Mutations in a minibinder against (S)-2-haloacid dehalogenase

The target is a bacterial (S)-2-haloacid dehalogenase.

Target sequence: MRAILFDVFGTVVDWRSSLINQFNNLHELRSISLSSEAIVDEWRVQSRAMLDLVRDSKLPWLELDGIHRQSLKQILAAHGLALEDSQVESVNEFWHRLEPWADVTKGLGQLKPHFILAAFTNGNLSLMIDVARHASLPWDAIFSADVFKRYKPETEIYLGASELLRLDPEQILLCAAHNYDLKKARSLGFKTAFVPRATEFGPGQQSDLQAEERWDFIAEDFEDLARQLIT

Starting binder sequence: GDEDYEEIAEEFKKRIRKYVKEDEDEDDDDEDDLEFQVELAFNIRQAAKKAGLDKEEEDDLIDEIMDYFRELKAEARRR

Computed backbone of the complex, before any changes:
């Protein structure tokens, strides 16, 4: 084991609570009938649908910041809101300021002396740099979707990260809160670590509450993962 | 059903023909084309949902309409 690739959105950072908190402080949108929770949840749903279209070659390549921007514009328009482009960009920047889960900073600090730590993400590079700087994430490298022009779970992003590290898949651990990501990685020879984040999608979350397979590591959080890996 | 699918497909093809005709004066702006395609995809999904089409029919609509756009843009650029 030489390197750990970390899924970021949901696994490392609590994007949902972070976005809700930022929407709660945005006075321009307090007049709409939707709660901050409803706006954020719709934004995620529409953004994921659009990402799937890009991944499936039904739309031309569009990086995640662009997907978020276009999804936001469509949601606002559907609810009768027309914001200026600068206001849309200001709201889209909420994705650049995300808080890590409580265990992440200490867990990554414990892992850092022992492994290459890399982000492995559907986010674009500039977005992920801003997230890392905001949350003080100690990445040695960022493997972002725009570097490969591919989205998970396409083979090329996983094997591309392996090739760039000059490591075999079996020397690399993928850490994620999402079973689909681990399933793809395992199929390509990566080691797998599952860290559940039961509140990533709020109180109604029904997916990824537990391991769907016997992953190589199953940990409660990043501190527990560090304990298992450093023994 | 099939009638709803074909009606939706023709509606969006008409929007594409209008867009490509009007865009001939701005044919260097690929960013406008991307925004138009994103809007198409969003609107196709909404129309398919309203008409009760299933996910496979929605995906087929998106494929057909986006192929039509790409073919019509390619034809316009050759002129």
């Amino acid at each position: 084991m030489r390197a750990i690739l970390f899924d970021v959105f949901g696994t490392v950072v609590d994007w949902r609570s972070s976005l809700i908190n930022q929407f709660n402080n945005l006075h321009e949108l307090r007049s709409i009938s939707l709660s901050s929770e409803a706006i954020v949840d719709e934004w995620r749903v529409q953004s994921r649908a659009m990402l799937d279209l890009v991944r499936d070659s039904k739309l031309p390549w569009l990086e995640l910041d662009g997907i978020h921007r276009q999804s936001l514009k469509q949601i606002l328009a559907a609810h009768g809101l027309a914001l200026e482009d600068s206001q849309v960009e200001s709201v889209n920047e909420f994705w650049h300021r995300l808080e890590p889960w409580a265990d992440v900073t200490k867990g990554l600090g414990q892992l850092k002396p022992h492994f290459i730590l890399a982000a492995f993400t559907n986010g674009n590079l500039s977005l992920m740099i801003d997230v890392a700087r905001h949350a003080s994430l100690p990445w040695d490298a960022i493997f972002s979707a725009d570097v490969f022009k591919r989205y998970k779970p396409e083979t090329e992003i996983y094997l591309g990260a392996s090739e760039l590290l000059r490591l075999d898949p079996e020397q690399i651990l993928l850490c994620a809160a999402h079973n689909y990501d681990l399933k793809k990685a395992r199929s390509l020879g990566f080691k797998t670590a599952f860290v559940p984040r039961a509140t990533e999608f709020g109180p109604g979350q029904q997916s990824d509450l537990q391991a769907e397979e016997r992953w190589d590591f199953i940990a409660e959080d990043f501190e527990d993962l560090a304990r298992q890996l450093i023994t | 059903g099939d009638e709803d699918y074909e009606e939706i497909a023709e509606e969006f093809k008409k929007r594409i023909r209008k867009y490509v005709k009007e865009d001939e004066d701005e044919d260097d702006d690929d960013e406008d084309d991307l925004e138009f395609q994103v809007e198409l995809a969003f609107n196709i999904r909404q129309a398919a949902k309203k008409a009760g089409l299933d996910k496979e029919e929605e995906d087929d609509l998106i494929d057909e309409i986006m192929d039509y756009f790409r073919e019509l843009k390619a034809e316009a650029r050759r002129r």

All structures here are computed, and every change in binding is a prediction, not a measurement.

The first mutant changes binder arginine 70 to tyrosine. Arg70, in helix 3, only grazes target Lys58. Bearing this substitution, the binder is predicted to bind less strongly than the starting design, which remains the running best. Tyr70 hydrogen bonds to the backbone of Lys58 and binder Phe42 reaches target Ala78, but binder Ile62 loses Lys58. The new bond may not repay the disturbed packing.

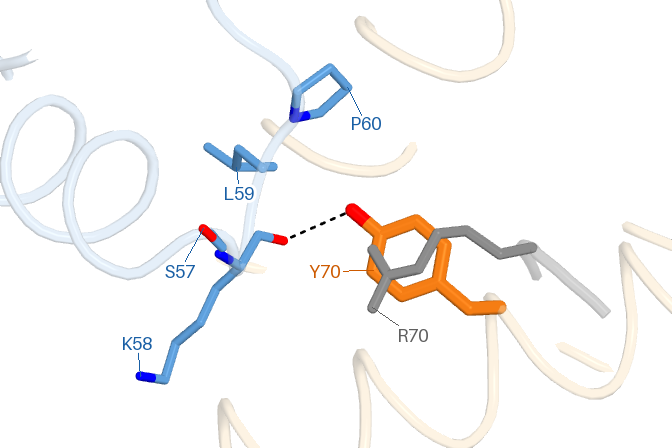
Arginine 70 to tyrosine near target Ser57, Lys58, Leu59 and Pro60, with the old side chain gray, the new one orange and target residues blue. In every panel, a dashed line is a polar contact in that particular model; only those that persist from model to model count as bonds in the text.

Next is methionine 66 to isoleucine, also in helix 3, where Met66 rests on target Leu59. In the prediction, this appears to compromise binding. Ile66 touches target Lys58 instead. Binder Arg70 gains backbone hydrogen bonds to the same loop, but binder Gln37 loses target Pro60 and binder Ile62 loses Lys58. A shorter, branched side chain probably fits this spot less well.

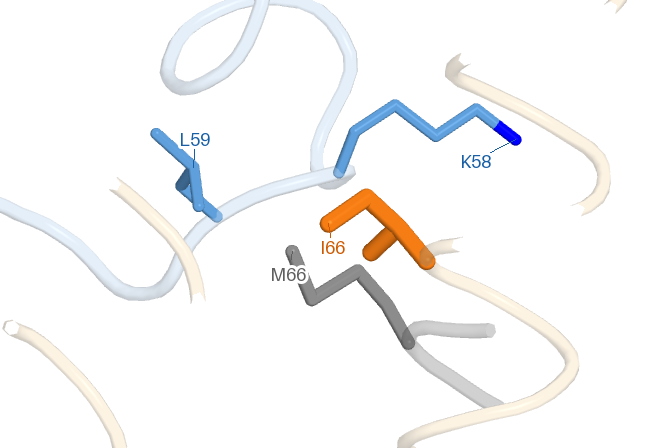
Methionine 66 to isoleucine, with target Lys58 and Leu59.

In binder helix 2, glutamate 39 to arginine replaces a residue that just brushes target Gln74. Introducing it is expected to leave binding roughly intact, so it is not kept. Arg39 packs against Gln74, and binder Arg45 gains a hydrogen bond to target Gln46. Either charge seems acceptable beside the neutral Gln74.

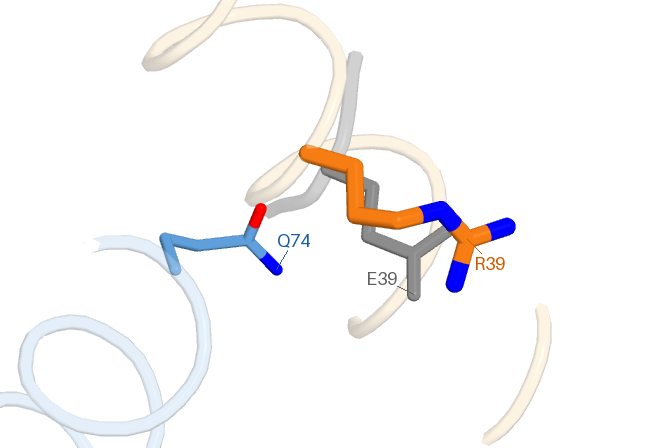
Glutamate 39 to arginine, with target Gln74.

Aspartate 63 to glutamine alters a helix 3 residue that forms a salt bridge with target Lys58. Under this variant, the predicted interaction is about the same, and Asp63 stays. Gln63 lies against the lysine without the charge pairing, which suggests that a neutral polar side chain can stand in here.

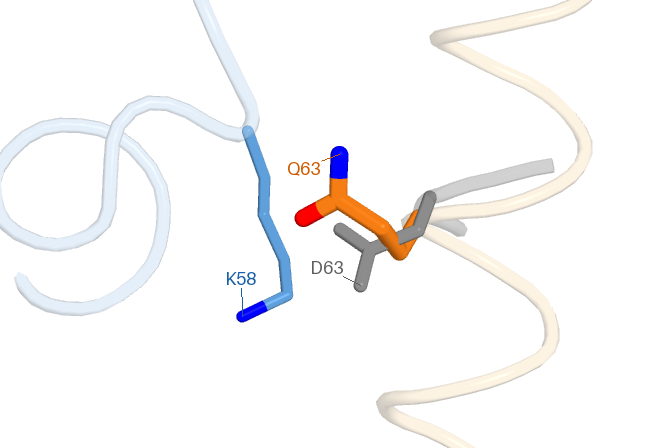
Aspartate 63 to glutamine, with target Lys58.

Leucine 34 to methionine changes a helix 2 residue that sits on target Pro60. The modeled complex suggests no real change in binding versus the running best, which keeps Leu34. Met34 holds Pro60 and extends to target Leu62. Both side chains are hydrophobic and similar in size, and the extra reach apparently adds little.

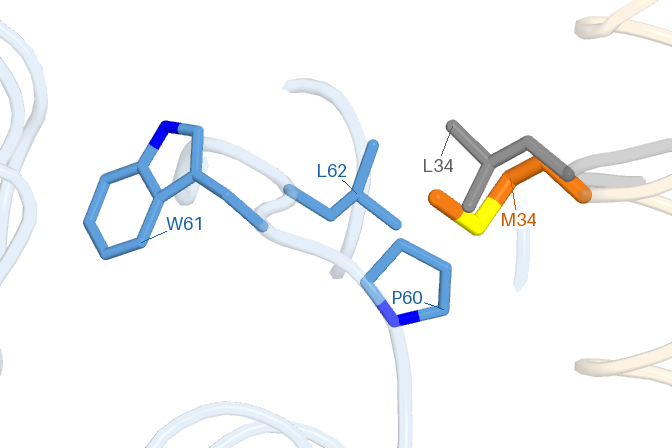
Leucine 34 to methionine, with target Pro60, Trp61 and Leu62.

Methionine 66 to phenylalanine returns to the binder residue lying on target Leu59. With this substitution, the binder is predicted to bind less strongly. Phe66 still touches Leu59, so the contacts alone do not explain the drop. A rigid ring may settle less easily than a flexible methionine.

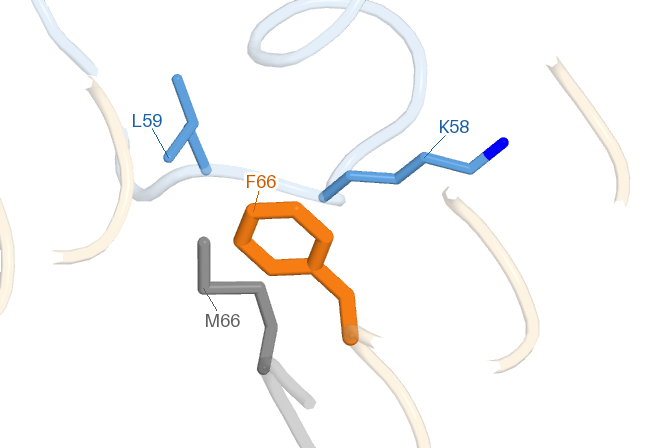
Methionine 66 to phenylalanine, with target Lys58 and Leu59.

Glutamine 37 to histidine changes a helix 2 residue that leans on target Pro60. By the calculation, this appears to compromise binding severely. His37 keeps Pro60 and adds target Leu59, so no missing contact accounts for the result. The polar ring may be awkward to fit against this hydrophobic part of the loop.

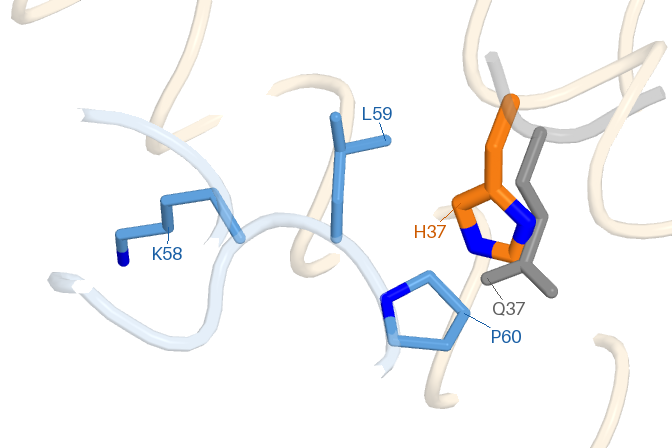
Glutamine 37 to histidine, with target Lys58, Leu59 and Pro60.

Aspartate 23 to arginine lies in binder helix 1, where Asp23 has no stable contact with the target. Introducing it is predicted to raise binding, and this mutant becomes the running best. Arg23 has no stable target contact either. Binder Arg45 gains a hydrogen bond to target Gln46, but that also appeared with Arg39, without benefit. The effect may be indirect, perhaps through reduced repulsion in a very acidic stretch of the binder.

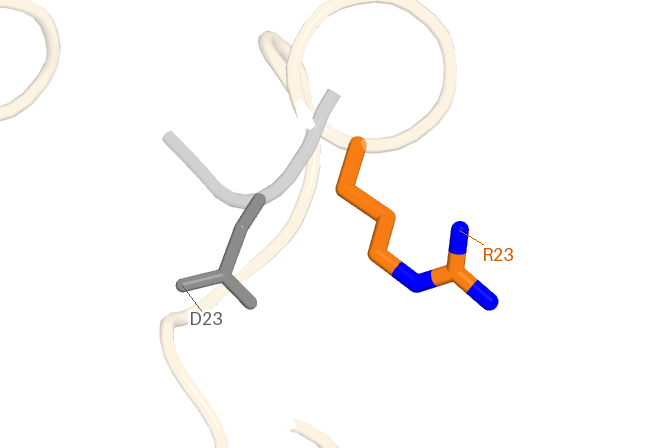
Aspartate 23 to arginine, with no target residue near enough to draw.

On the Arg23 background comes aspartate 59 to leucine, in binder helix 3. Asp59 packs against target Lys58. Under this variant, interaction with the target is predicted to be favored, making it the new running best. Binder Leu59 also packs against Lys58, while binder Ile62 loses its contact with that residue. Lysine has a long hydrocarbon stem beneath its charged tip, and leucine plausibly covers it better than aspartate does.

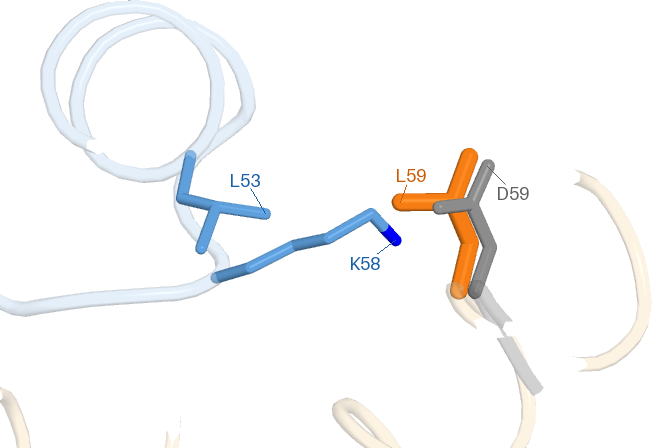
Aspartate 59 to leucine, with target Leu53 and Lys58.

Methionine 66 to leucine again replaces the side chain on target Leu59. The modeled complex suggests looser binding than in the running best. Leu66 keeps that contact, and binder Arg70 gains a hydrogen bond to the backbone of target Lys58. Since isoleucine, phenylalanine and leucine all fall short, the site probably depends on methionine's slim, unbranched shape as well as its hydrophobicity.

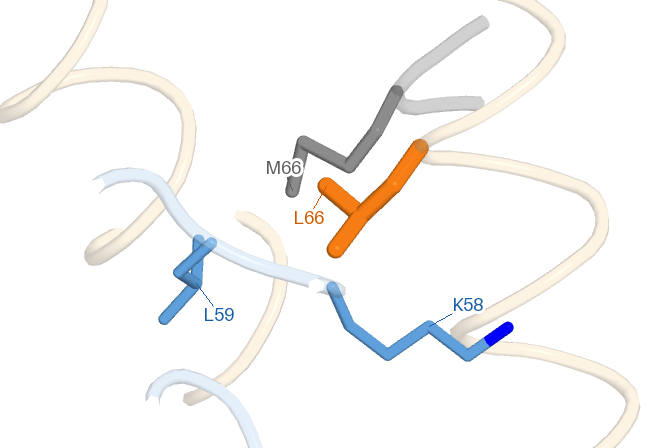
Methionine 66 to leucine, with target Lys58 and Leu59.

Leucine 59 to alanine shortens the binder side chain that lies along target Lys58. Bearing this substitution, the binder is predicted to bind less strongly, so leucine stays. Ala59 makes no lasting contact with the target. The position seems to need a nonpolar group long enough to reach the lysine.

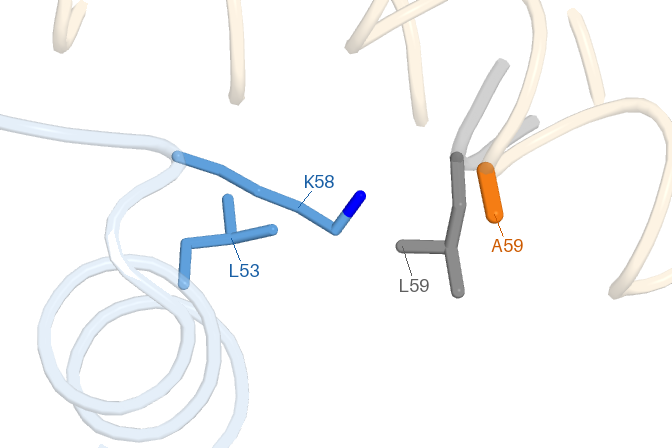
Leucine 59 to alanine, with target Leu53 and Lys58.

The next mutation is aspartate 63 to leucine. In the running best, Asp63 both packs against target Lys58 and forms a salt bridge with it. In the prediction, the change appears to compromise binding severely. The mutant cannot be placed reliably on the target, so its contacts are unknown. Given that glutamine was tolerated on the earlier background, the lysine's charged tip may need a polar neighbor here, though not necessarily an acidic one.

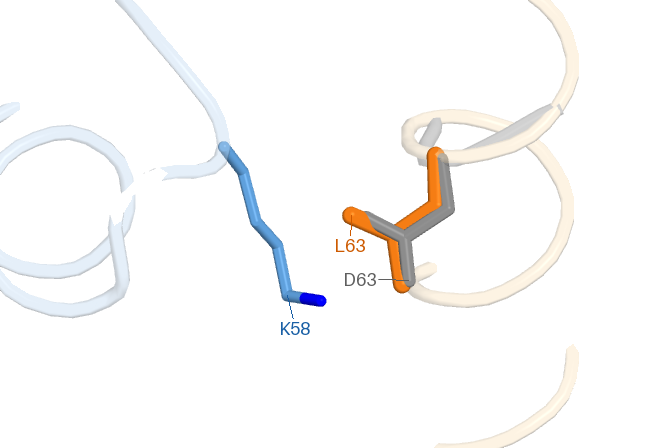
Aspartate 63 to leucine, laid onto the earlier design's pose, with target Lys58.

Glutamate 39 to arginine is tried again on the running best, where Glu39 now packs against target Gln74. Introducing it is expected to leave binding essentially intact, and Glu39 is retained. Arg39 makes the same contact, which again suggests that the sign of the charge matters little here.

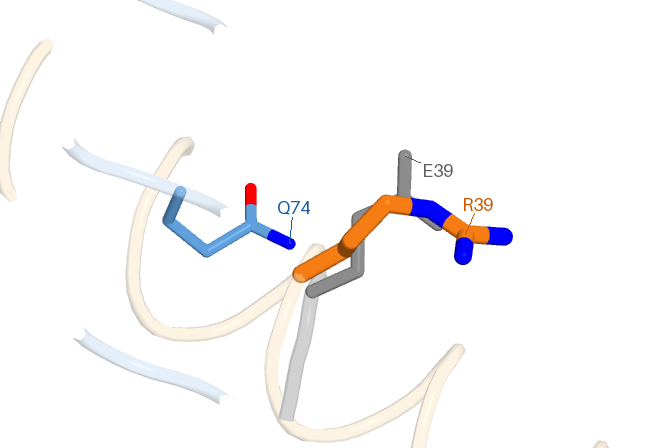
Glutamate 39 to arginine on the Arg23 and Leu59 background, with target Gln74.

Valine 38 to phenylalanine enlarges a helix 2 residue that, in the running best, packs only against target Gln70. Under this variant, the predicted interaction is favored, and it becomes the running best. Phe38 keeps Gln70 and reaches target Met50, Val54, Leu59, Pro60 and Leu62. Binder Leu34 also gains target Leu62, and binder Arg45 gains Met50. The ring likely fills a hydrophobic pocket between the target's helices and loop that valine leaves largely empty.

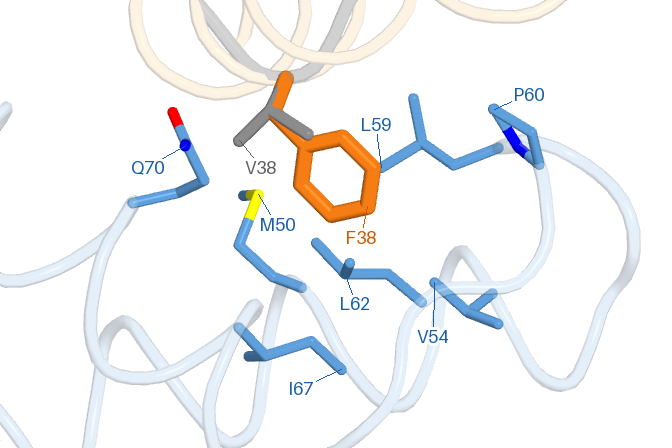
Valine 38 to phenylalanine, with target Met50, Val54, Leu59, Pro60, Leu62, Ile67 and Gln70.

Isoleucine 62 to aspartate changes a binder helix 3 residue resting on target Leu53. The modeled complex suggests that it loosens binding relative to the running best. Asp62 still touches Leu53, but binder Glu35, Arg45 and Leu59 lose their packing on target Gln70, Met50 and Lys58, respectively. Binder Phe42 gains target Ala78, and binder Arg70 bonds to the Lys58 backbone. A charge against leucine is probably costly and may shift the binder's seating.

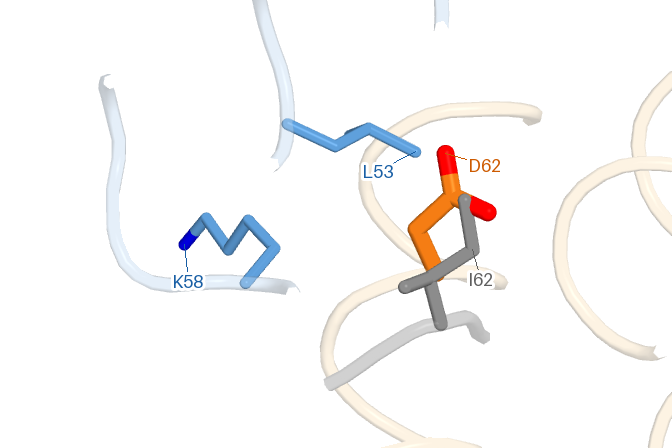
Isoleucine 62 to aspartate, with target Leu53 and Lys58.

Phenylalanine 42 to tyrosine adds a hydroxyl to a helix 2 ring that contacts target Gln46, Gln74 and Ile75. With this substitution, the binder is predicted to bind about as strongly, and Phe42 stays. Tyr42 keeps both glutamines but loses Ile75. This partly polar site seems to accept either ring.

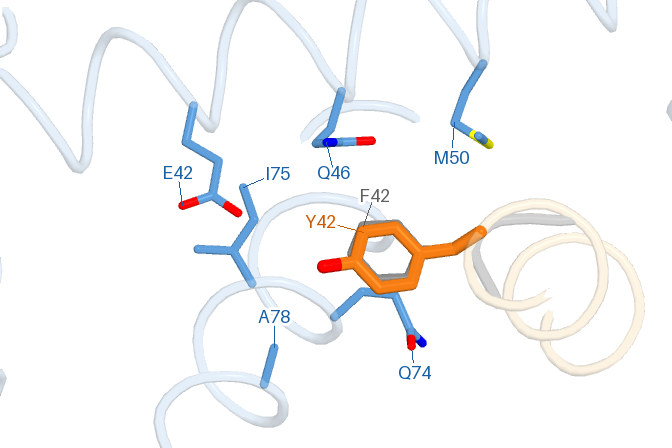
Phenylalanine 42 to tyrosine, with target Glu42, Gln46, Met50, Gln74, Ile75 and Ala78.

Glutamine 46 to asparagine shortens the binder's own Gln46, a helix 2 residue with no persistent target contact. By the calculation, this appears to be neutral, and it is not carried forward. Asn46 likewise stays clear of the target, as might be expected of a conservative swap outside the contact surface.

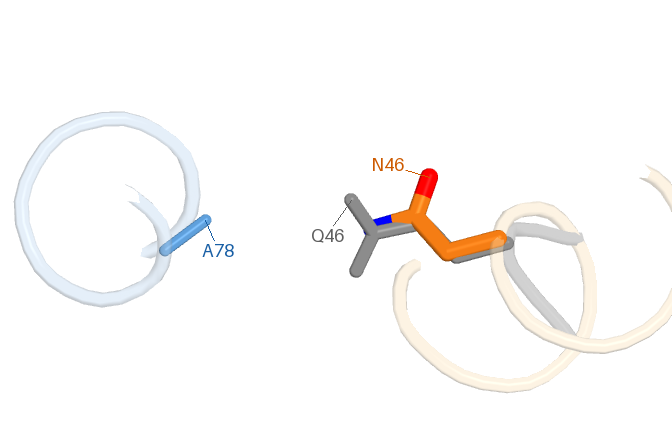
Glutamine 46 to asparagine, with target Ala78.

Phenylalanine 38 to isoleucine replaces the binder ring that sits among target Met50, Val54, Leu59, Pro60, Leu62 and Gln70. Introducing it is predicted to lower binding, so Phe38 stays. Ile38 touches only Gln70, as valine did, and binder Arg45 loses Met50. Both branched side chains seem too short to fill the pocket.

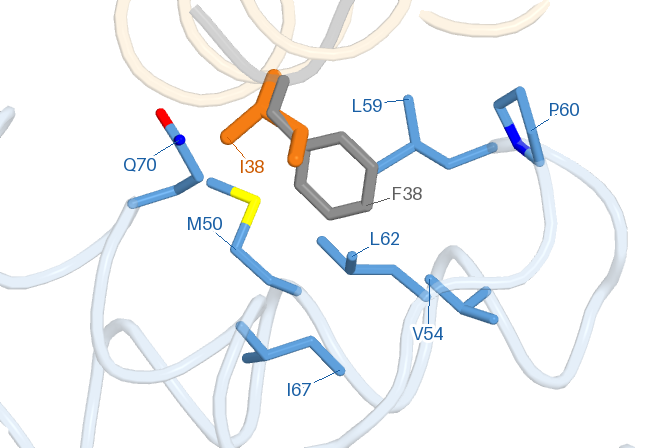
Phenylalanine 38 to isoleucine, with target Met50, Val54, Leu59, Pro60, Leu62, Ile67 and Gln70.

The best design overall carries aspartate 23 to arginine, valine 38 to phenylalanine and aspartate 59 to leucine. It is predicted to bind far better than the starting design, with a confidently modeled interface.

Final binder sequence: GDEDYEEIAEEFKKRIRKYVKEREDEDDDDEDDLEFQFELAFNIRQAAKKAGLDKEEELDLIDEIMDYFRELKAEARRR

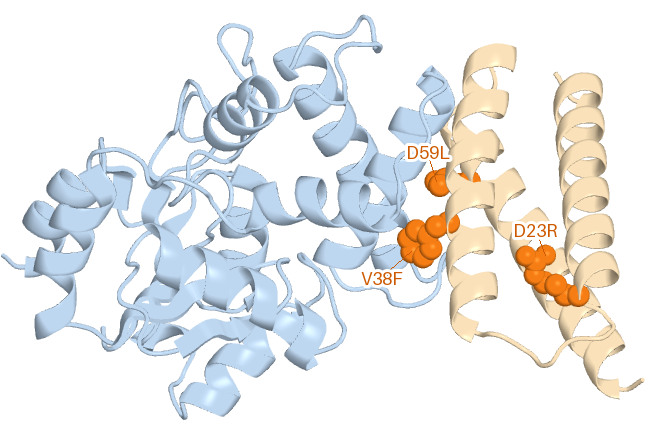
The whole final complex, with the target pale blue, the binder pale orange and the side chains that differ from the start as orange spheres.

Against this target, the predictions favor a binder that covers the loop from Lys58 to Leu62 and the helices beside it. On binder helix 2, they favor a large aromatic side chain at 38 to fill the hydrophobic pocket, leucine or methionine at 34 and glutamine at 37 against target Pro60, and phenylalanine or tyrosine at 42. Position 39 accepts either charge. Binder Glu35 pairs with target Lys73, Ala41 rests on target Met50 and Leu59, and Arg45 bonds to target Gln46, though none of these binder positions was varied.

On helix 3, the predictions favor flanking target Lys58 with leucine at 59 and a polar residue, aspartate or glutamine, at 63. They also favor isoleucine at 62 against target Leu53 and methionine at 66 against target Leu59. Away from the interface, arginine is preferred to aspartate at 23, for reasons the contacts leave unclear.

The predictions count most heavily against histidine at 37 and leucine at 63. They also disfavor smaller branched residues at 38, alanine at 59, aspartate at 62, branched or aromatic replacements at 66, and tyrosine at 70. Several of these add contacts and are still predicted to bind worse, so a new contact is best judged by how well the side chain fits and what it displaces.